Designing a minibinder for the ribonuclease P protein component

The target is the ribonuclease P protein component from the Patescibacteria group.

Target sequence: MLPRVNRLNKQKDFEAVFSRGKLKQDSFLLVRGLPNTYEFSRFGFIVSTRVSKKAVARNRLRRQMSEIIRINLKRIKKGFDIVLAARAKLVGVSYKEMEDVLLGLLKNMNIYV

Starting binder sequence: HNPLIAVQELYYTLKDMKGIDKLSVEEARELLEEIKDALKEIEKGKGKVEEINRKSGDSIYTAETLEKYAKAFKKNKKALEKLLASQ

Here is the predicted structure of the unmutated complex.
Amino acid sequence: MLPRVNRLNKQKDFEAVFSRGKLKQDSFLLVRGLPNTYEFSRFGFIVSTRVSKKAVARNRLRRQMSEIIRINLKRIKKGFDIVLAARAKLVGVSYKEMEDVLLGLLKNMNIYV
Amino acid sequence: HNPLIAVQELYYTLKDMKGIDKLSVEEARELLEEIKDALKEIEKGKGKVEEINRKSGDSIYTAETLEKYAKAFKKNKKALEKLLASQ
Repeated sequence: MLPRVNRLNKQKDFEAVFSRGKLKQDSFLLVRGLPNTYEFSRFGFIVSTRVSKKAVARNRLRRQMSEIIRINLKRIKKGFDIVLAARAKLVGVSYKEMEDVLLGLLKNMNIYV
Repeated sequence: HNPLIAVQELYYTLKDMKGIDKLSVEEARELLEEIKDALKEIEKGKGKVEEINRKSGDSIYTAETLEKYAKAFKKNKKALEKLLASQ
């Protein structure tokens, strides 16, 4: 489970990332990143009904993305608010493929070492 | 989990788009379905806005904010329907 300090959970914090964050995306994921003022990064995960109509499947996908971040947290730069939104193509990819795509986008944002 | 966060994300995604007319038929159909789902979530959220704001600890979701989102979604829905009908 991602530590509480690394969770983005307030709606106004999501709003700041949506309105002012830098966008990177591919066919699997959309990522927005915004510098924050903390000594840690915070992460939000979005899976819409377009990705899956089953709430259980959406929750599982959110947890998989969160686990990838947790395991790689030491390699992610501190001081960013980051929102990851799944696209439909992410359904059915393996955990390893999801990890490669997710970390690749963070690397393209210069926040993964 | 707040379903209005996904609605909010879609709103900003649409604002960042260069044009609906550059979408493939399949992309346009997928976006149209996402917009329809977002409009349903907005209708559900209008009845619960006070509860949602109380749980979030801020006042980002007002009736005015949800109506702003709905107006943008209805405009894009109409444009997508026109595009798809021209195929």

None of these binders has been made or tested, and every structure and binding effect described is a computed prediction.

Mutant 1. What do the replacements E34I and I60K do together? The binder's Glu34, in helix 2, forms a salt bridge with target Arg50, and its loop residue Ile60 lies against target Gln11 and Glu15. Result: Predicted binding is reduced, and the starting design remains the current lead. The mutant cannot be placed reliably on the target. Losing either the charge pair or the isoleucine's packing could be responsible.

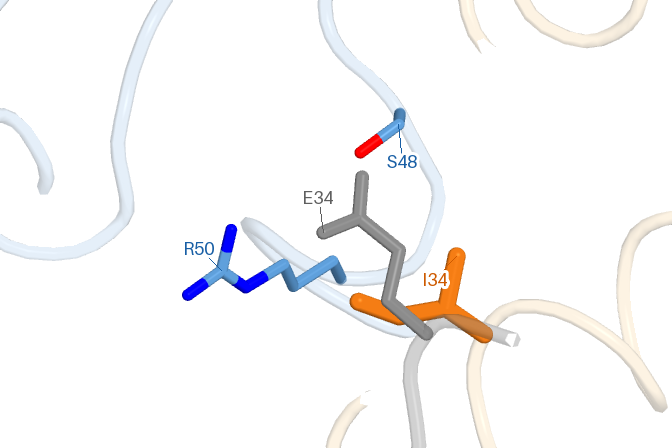
E34I beside target Ser48 and Arg50, with the old side chain gray, the new one orange and target residues blue, as in all close-ups. In every panel, a dashed line is a polar contact in that particular model; the description keeps to bonds found in a majority of the models.

Mutant 2. How does Q8R affect the complex? Gln8, in the binder's helix 1, hydrogen-bonds to target Glu15 and rests on Phe18. Result: The calculation disfavors it, and the binding position becomes uncertain. Arginine might have paired with Glu15, but perhaps its length or charge suits this largely basic target poorly.

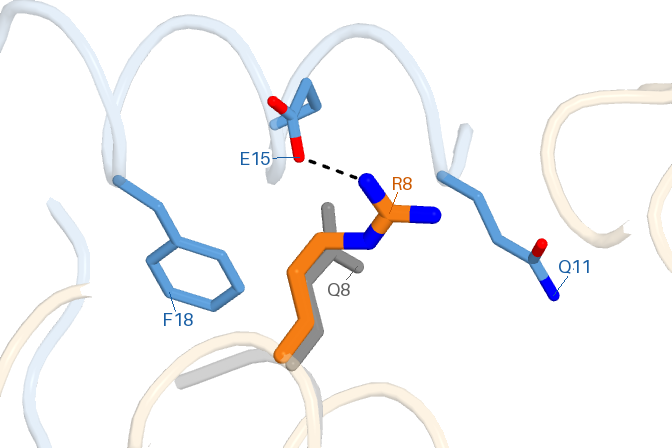
Q8R with target Gln11, Glu15 and Phe18.

Mutant 3. What follows from Y12L with Y61F? Binder Tyr12, in helix 1, hydrogen-bonds to target Glu15 and covers Phe18 and Ser19, while Tyr61, in a loop, touches target Gln11. Result: The mutant is predicted to bind more weakly, with no dependable binding arrangement. Both replacements remove a hydroxyl, and Y12L also removes a ring, but their effects cannot be separated.

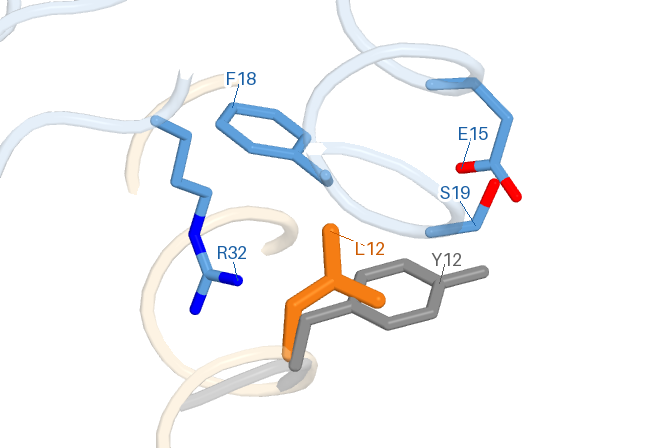
Y12L, laid onto the earlier design's pose, with target Glu15, Phe18, Ser19 and Arg32.

Mutant 4. What about Y12W alone? This exchanges the binder tyrosine that meets target Glu15, Phe18 and Ser19 for a larger aromatic residue. Result: Predicted binding is reduced, and the placement is again doubtful. An aromatic ring alone seems insufficient, so tyrosine's shape or its hydroxyl probably matters.

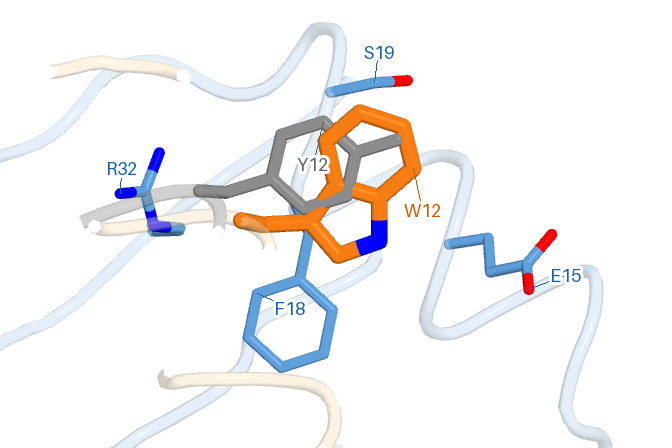
Y12W with target Glu15, Phe18, Ser19 and Arg32.

Mutant 5. How do E9K and Y61F fare as a pair? Binder Glu9, in helix 1, sits against the nonpolar target residues Phe18, Ile46 and Ala85, and Tyr61 contacts target Gln11. Result: They are predicted to destabilize the complex, and no trustworthy structure emerges. Lysine would leave a charge on a hydrophobic patch, now of the same sign as the target's many basic residues, though Y61F may also contribute.

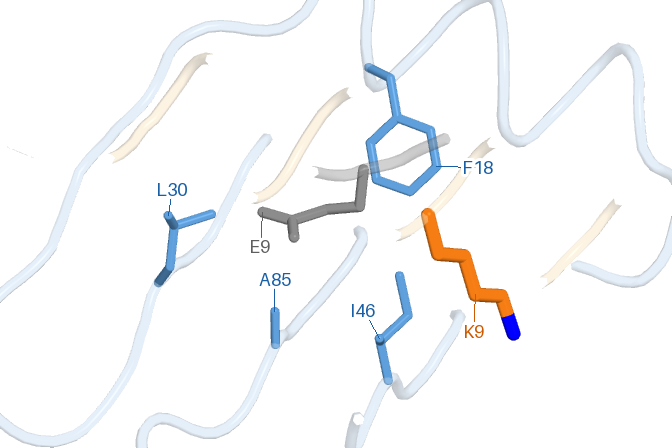
E9K with target Phe18, Leu30, Ile46 and Ala85.

Mutant 6. What is the effect of N2M with Q8F? Asn2, in the binder's opening loop, only grazes target Gln11, while Gln8 bonds to target Glu15 and touches Phe18. Result: This mutant is disfavored by the calculation, and where it sits is unclear. Phenylalanine cannot make glutamine's hydrogen bonds, a plausible cause, but neither replacement is examined alone.

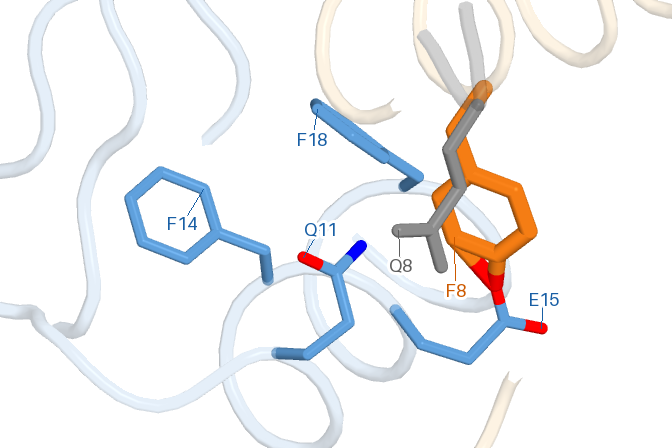
Q8F with target Gln11, Phe14, Glu15 and Phe18.

Mutant 7. What happens with H1D and I5V? The binder's N-terminal His1 leans on target Arg62, and Ile5, in helix 1, nestles among target Gln11, Phe14, Phe18 and Ile46. Result: Predicted binding is essentially unchanged, so the starting design stays. Asp1 forms salt bridges with target Arg58 and Arg62, while the shorter Val5 keeps the hydrophobic contacts but loses Gln11. Elsewhere, binder Asp58 gains a hydrogen bond and Asp37 loses one. Gains and losses may cancel.

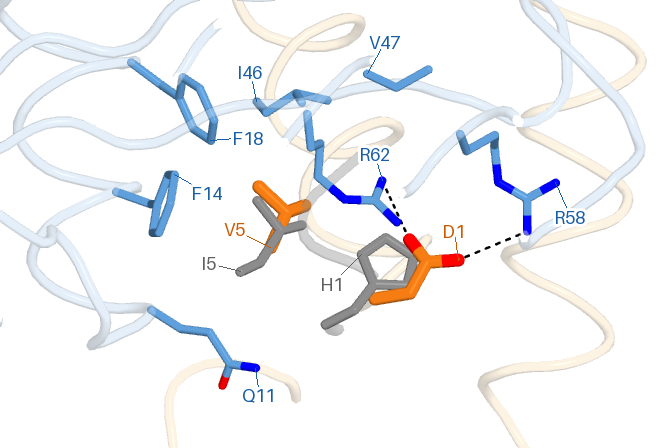
I5V and H1D with target Gln11, Phe14, Phe18, Ile46, Val47, Arg58 and Arg62.

Mutant 8. What does E9F do? Binder Glu9 holds its carboxylate against target Phe18, Ile46 and Ala85. Result: The mutant is predicted to bind much more tightly and becomes the current lead. Phe9 keeps those neighbors and also reaches target Leu30. The likely reason is that a nonpolar ring now covers a nonpolar surface, sparing the cost of stripping water from a charge. Nearby, binder Gln8 shifts its hydrogen bond from target Glu15 to the backbone of Gln11.

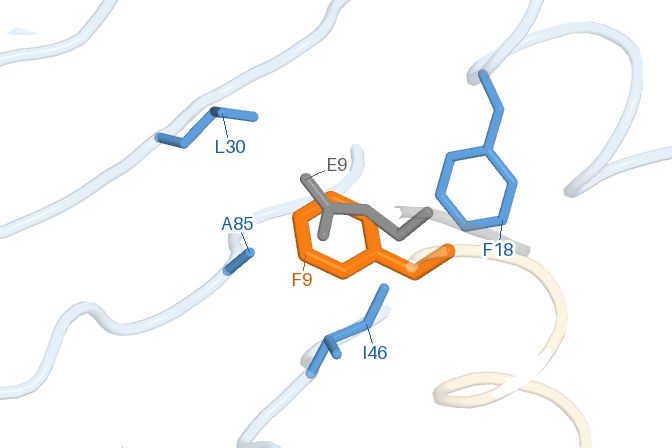
E9F with target Phe18, Leu30, Ile46 and Ala85.

Mutant 9. Does E33I make a difference? Glu33, in the binder's helix 2, makes only glancing contact with target Lys53. Result: Predicted binding is about the same, and the replacement is not kept. Ile33 is just as marginal, which suggests that this position contributes little.

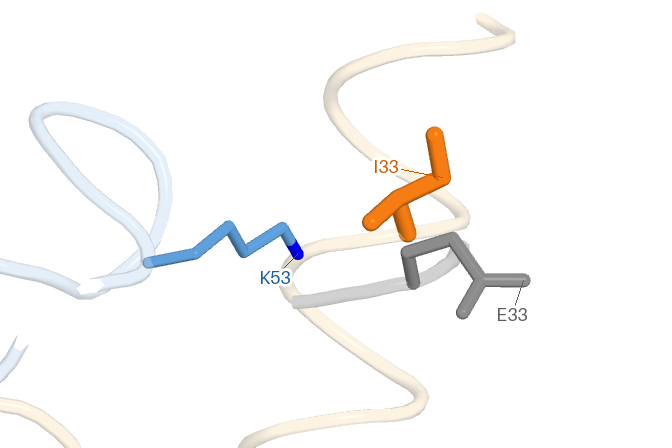
E33I with target Lys53.

Mutant 10. How does the complex respond to H1E with I5L? In the current lead, binder His1 touches target Arg62, and Ile5 touches target Phe14 and Ile46. Result: Predicted binding is improved, and both replacements pass into the current lead. Glu1 lies against Arg62, Leu5 meets Phe14 and Phe18, and the binder shifts. Its Ala6 now reaches target Ser48, its Phe9 reaches target Arg32, and its Gln8 returns to target Glu15. An acid near arginine and leucine's different shape could each help, but the credit cannot be divided.

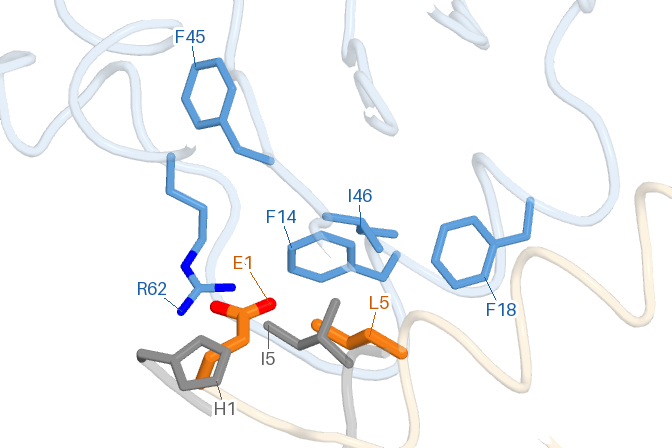
I5L and H1E with target Phe14, Phe18, Phe45, Ile46 and Arg62.

Mutant 11. What comes of E1R with D16E? Binder Glu1 rests on target Arg62, and Asp16, in helix 1, forms a salt bridge with target Arg32. Result: The calculation disfavors the pair. Glu16 preserves the salt bridge, and binder Thr13 adds a hydrogen bond to the same arginine. Arg1 still lies against Arg62, so repulsion there is the likelier cause, although the longer Glu16 may share the blame.

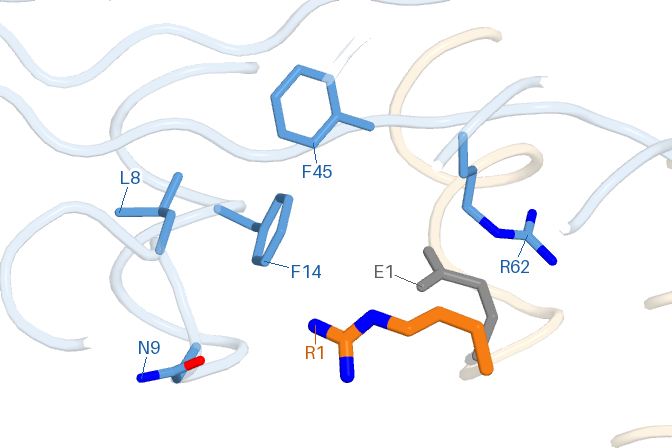
E1R with target Leu8, Asn9, Phe14, Phe45 and Arg62.

Mutant 12. What does shortening a side chain with E34D do? In the current lead, binder Glu34 lies alongside target Arg50. Result: Predicted binding is effectively unchanged, and Glu34 stays. Asp34 forms a salt bridge with Arg50, and binder Asp37 gains hydrogen bonds to target Thr49 and the Arg50 backbone. Either acid seems acceptable, and the extra contacts bring no clear advantage.

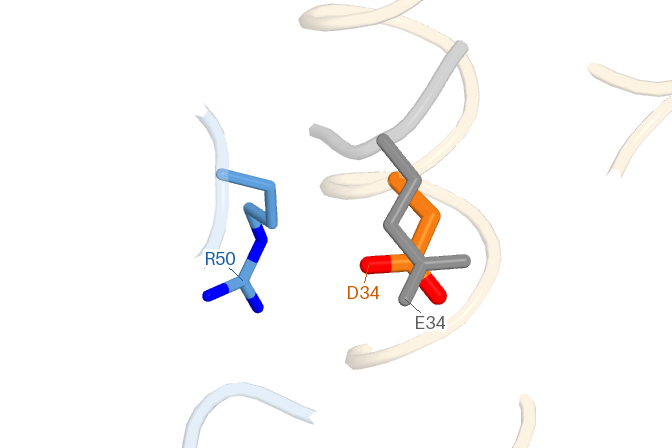
E34D with target Arg50.

Mutant 13. How does E30S fare? Glu30, in the binder's helix 2, forms a salt bridge with target Arg50. Result: Weaker binding is predicted. Ser30 has no lasting contact with the target. Short and neutral, it cannot replace the charge pair, which probably accounts for the loss.

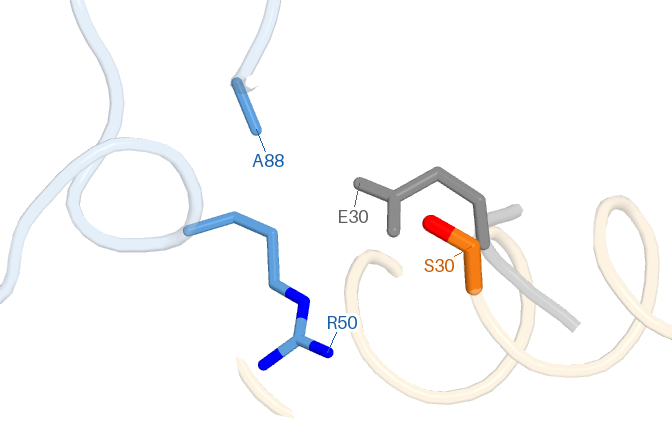
E30S with target Arg50 and Ala88.

Mutant 14. What is the effect of Q8N? Binder Gln8 hydrogen-bonds to target Glu15 and touches Phe18. Result: The replacement is predicted to destabilize the complex. Asn8 retains Phe18 but loses the hydrogen bond, presumably because it is one carbon shorter. Mutant 8 also lost that bond but found another partner, so what counts may be glutamine's reach to some polar group.

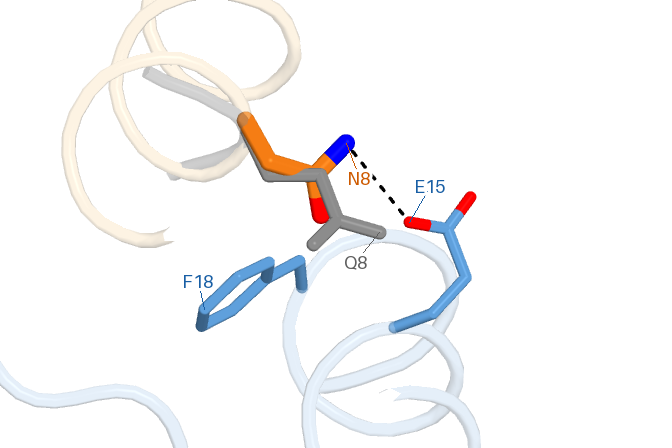
Q8N with target Glu15 and Phe18.

Mutant 15. What happens with F9L? Binder Phe9 now contacts target Phe18, Leu30, Arg32, Ile46, Val83 and Ala85. Result: Predicted binding hardly moves, and the current lead keeps Phe9. Leu9 gives up Val83 and Ala85 but holds the rest. Comparison with the original glutamate suggests that a sizable hydrophobic side chain matters more here than an aromatic ring.

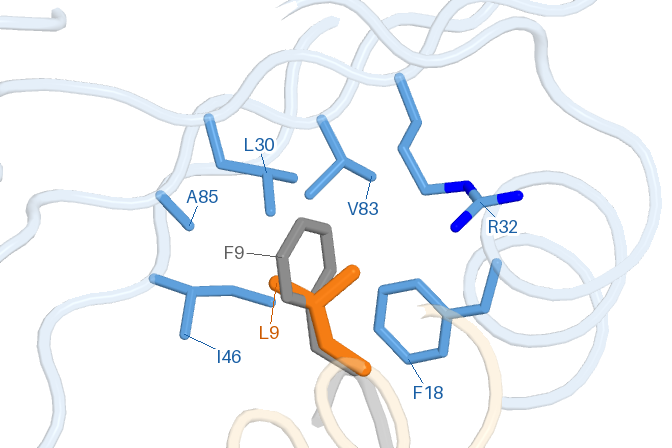
F9L with target Phe18, Leu30, Arg32, Ile46, Val83 and Ala85.

Mutant 16. What does the charge reversal E30R do? Binder Glu30 pairs with target Arg50. Result: Predicted binding is reduced. Arg30 loses that salt bridge and brings its positive charge close to target Arg87. Binder Asp37 picks up a salt bridge with Arg50, apparently without compensating. Together with E30S, this points to a preference for an acid here.

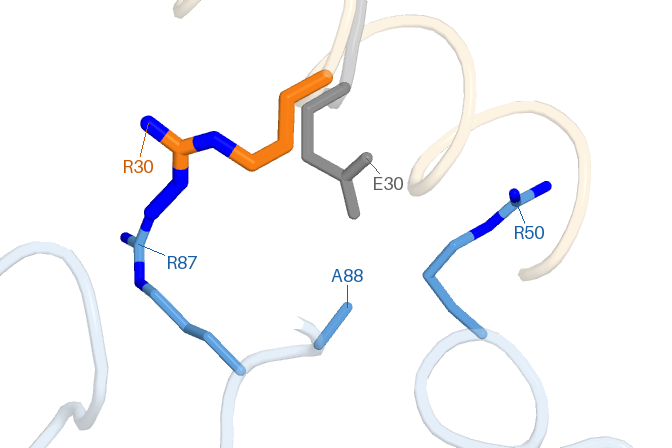
E30R with target Arg50, Arg87 and Ala88.

Mutant 17. How does A6H affect the interface? Ala6, in the binder's helix 1, sits against target Ser48. Result: The mutant is predicted to bind more weakly. His6 touches target Ile46 as well as Ser48, while binder Asp37 loses its packing against target Arg50. The ring may crowd a close approach and disturb the neighboring target loop.

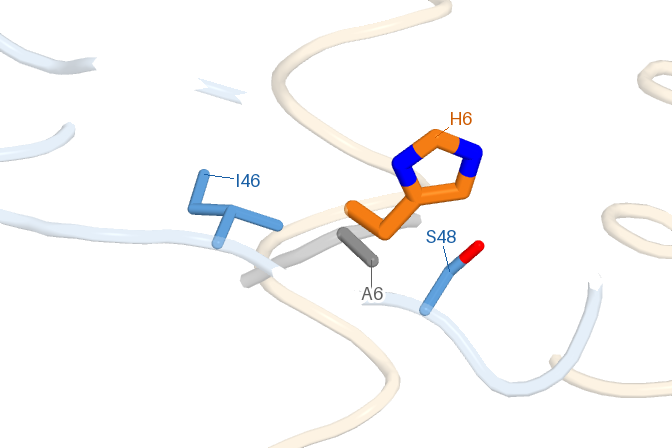
A6H with target Ile46 and Ser48.

Mutant 18. What do D16T and L31F do together? Binder Asp16 forms a salt bridge with target Arg32, and Leu31, in helix 2, makes no consistent target contact. Result: They are predicted to stabilize the complex, and this mutant becomes the current lead. Thr16 hydrogen-bonds to Arg32, and Phe31 reaches target Gln25 and Leu30. Binder Glu34 now pairs with target Arg87, Asp37 bonds to target Thr49, and Gln8 trades target Glu15 for Gln11. Phe31 plausibly extends the hydrophobic contact beside Phe9, but neither replacement is isolated.

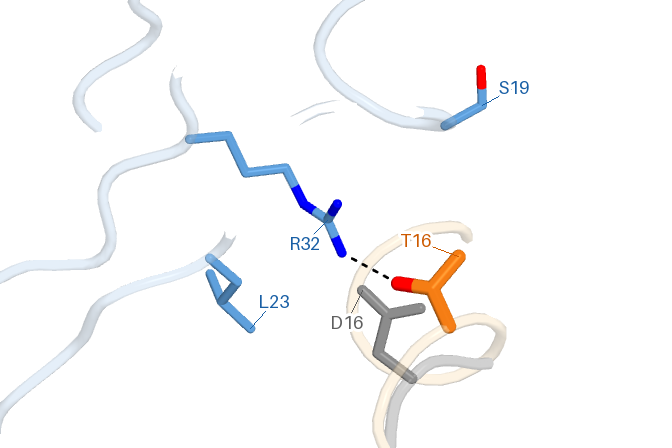
D16T with target Ser19, Leu23 and Arg32.

Mutant 19. What follows from A6V? Binder Ala6 presents only a methyl group to target Ser48. Result: Predicted binding is greatly reduced, and the current lead stands. Val6 adds contact with target Ile46, but binder Glu30 loses its salt bridge to target Arg50, and Asp37 lets go of target Thr49. As with histidine, extra bulk seems to unsettle helix 2's hold on this loop. Valine's branching close to the backbone may explain why it costs more.

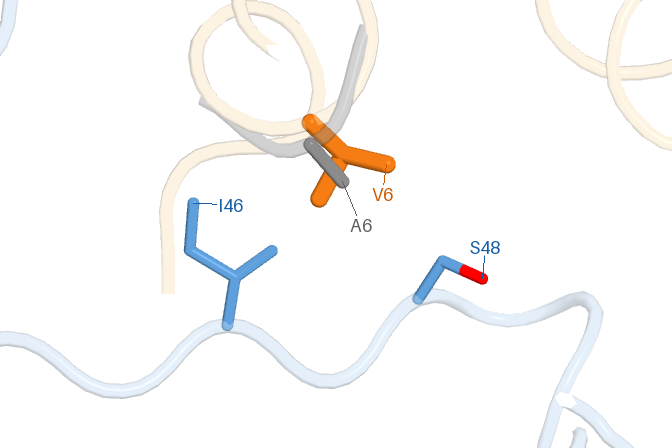
A6V with target Ile46 and Ser48.

The best design overall is mutant 18, which carries H1E, I5L, E9F, D16T and L31F. It is predicted to bind far more tightly than the starting design, and its interface is modelled with confidence.

Final binder sequence: ENPLLAVQFLYYTLKTMKGIDKLSVEEAREFLEEIKDALKEIEKGKGKVEEINRKSGDSIYTAETLEKYAKAFKKNKKALEKLLASQ

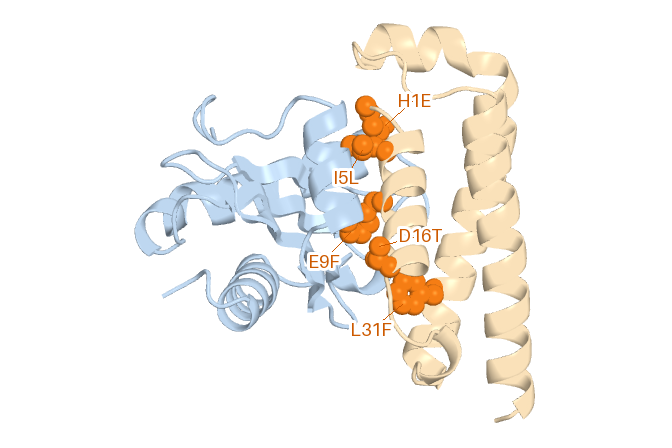
The whole final complex, with the target pale blue, the binder pale orange and side chains that differ from the start shown as orange spheres.

What does this target want from a binder? The predictions favor a hydrophobic center, above all phenylalanine or leucine at binder position 9, facing target Phe18, Leu30 and Ile46. Binder Leu5 covers target Phe14, Phe18 and Ile46, and Phe31 reaches target Gln25 and Leu30, though each arrived with a second replacement. Beside this center, the calculation prefers glutamine at binder position 8, within reach of target Gln11 or Glu15, and tyrosine at 12, bonded to target Glu15. Threonine at binder position 16 can serve target Arg32 without a charge.

Around the edge, the predictions favor acids facing the target's basic residues. The clearest case is binder Glu30 with target Arg50. In the final model, binder Glu1 also pairs with target Arg58 and Arg62, Glu26 with Lys89, Glu34 with Arg87, and Asp37 with Lys53.

The predictions argue against enlarging binder Ala6, leaving a charge at position 9, removing the acid at 30, or changing Gln8 or Tyr12 to the residues tried. Positive charge near the target's arginines also looks unfavorable.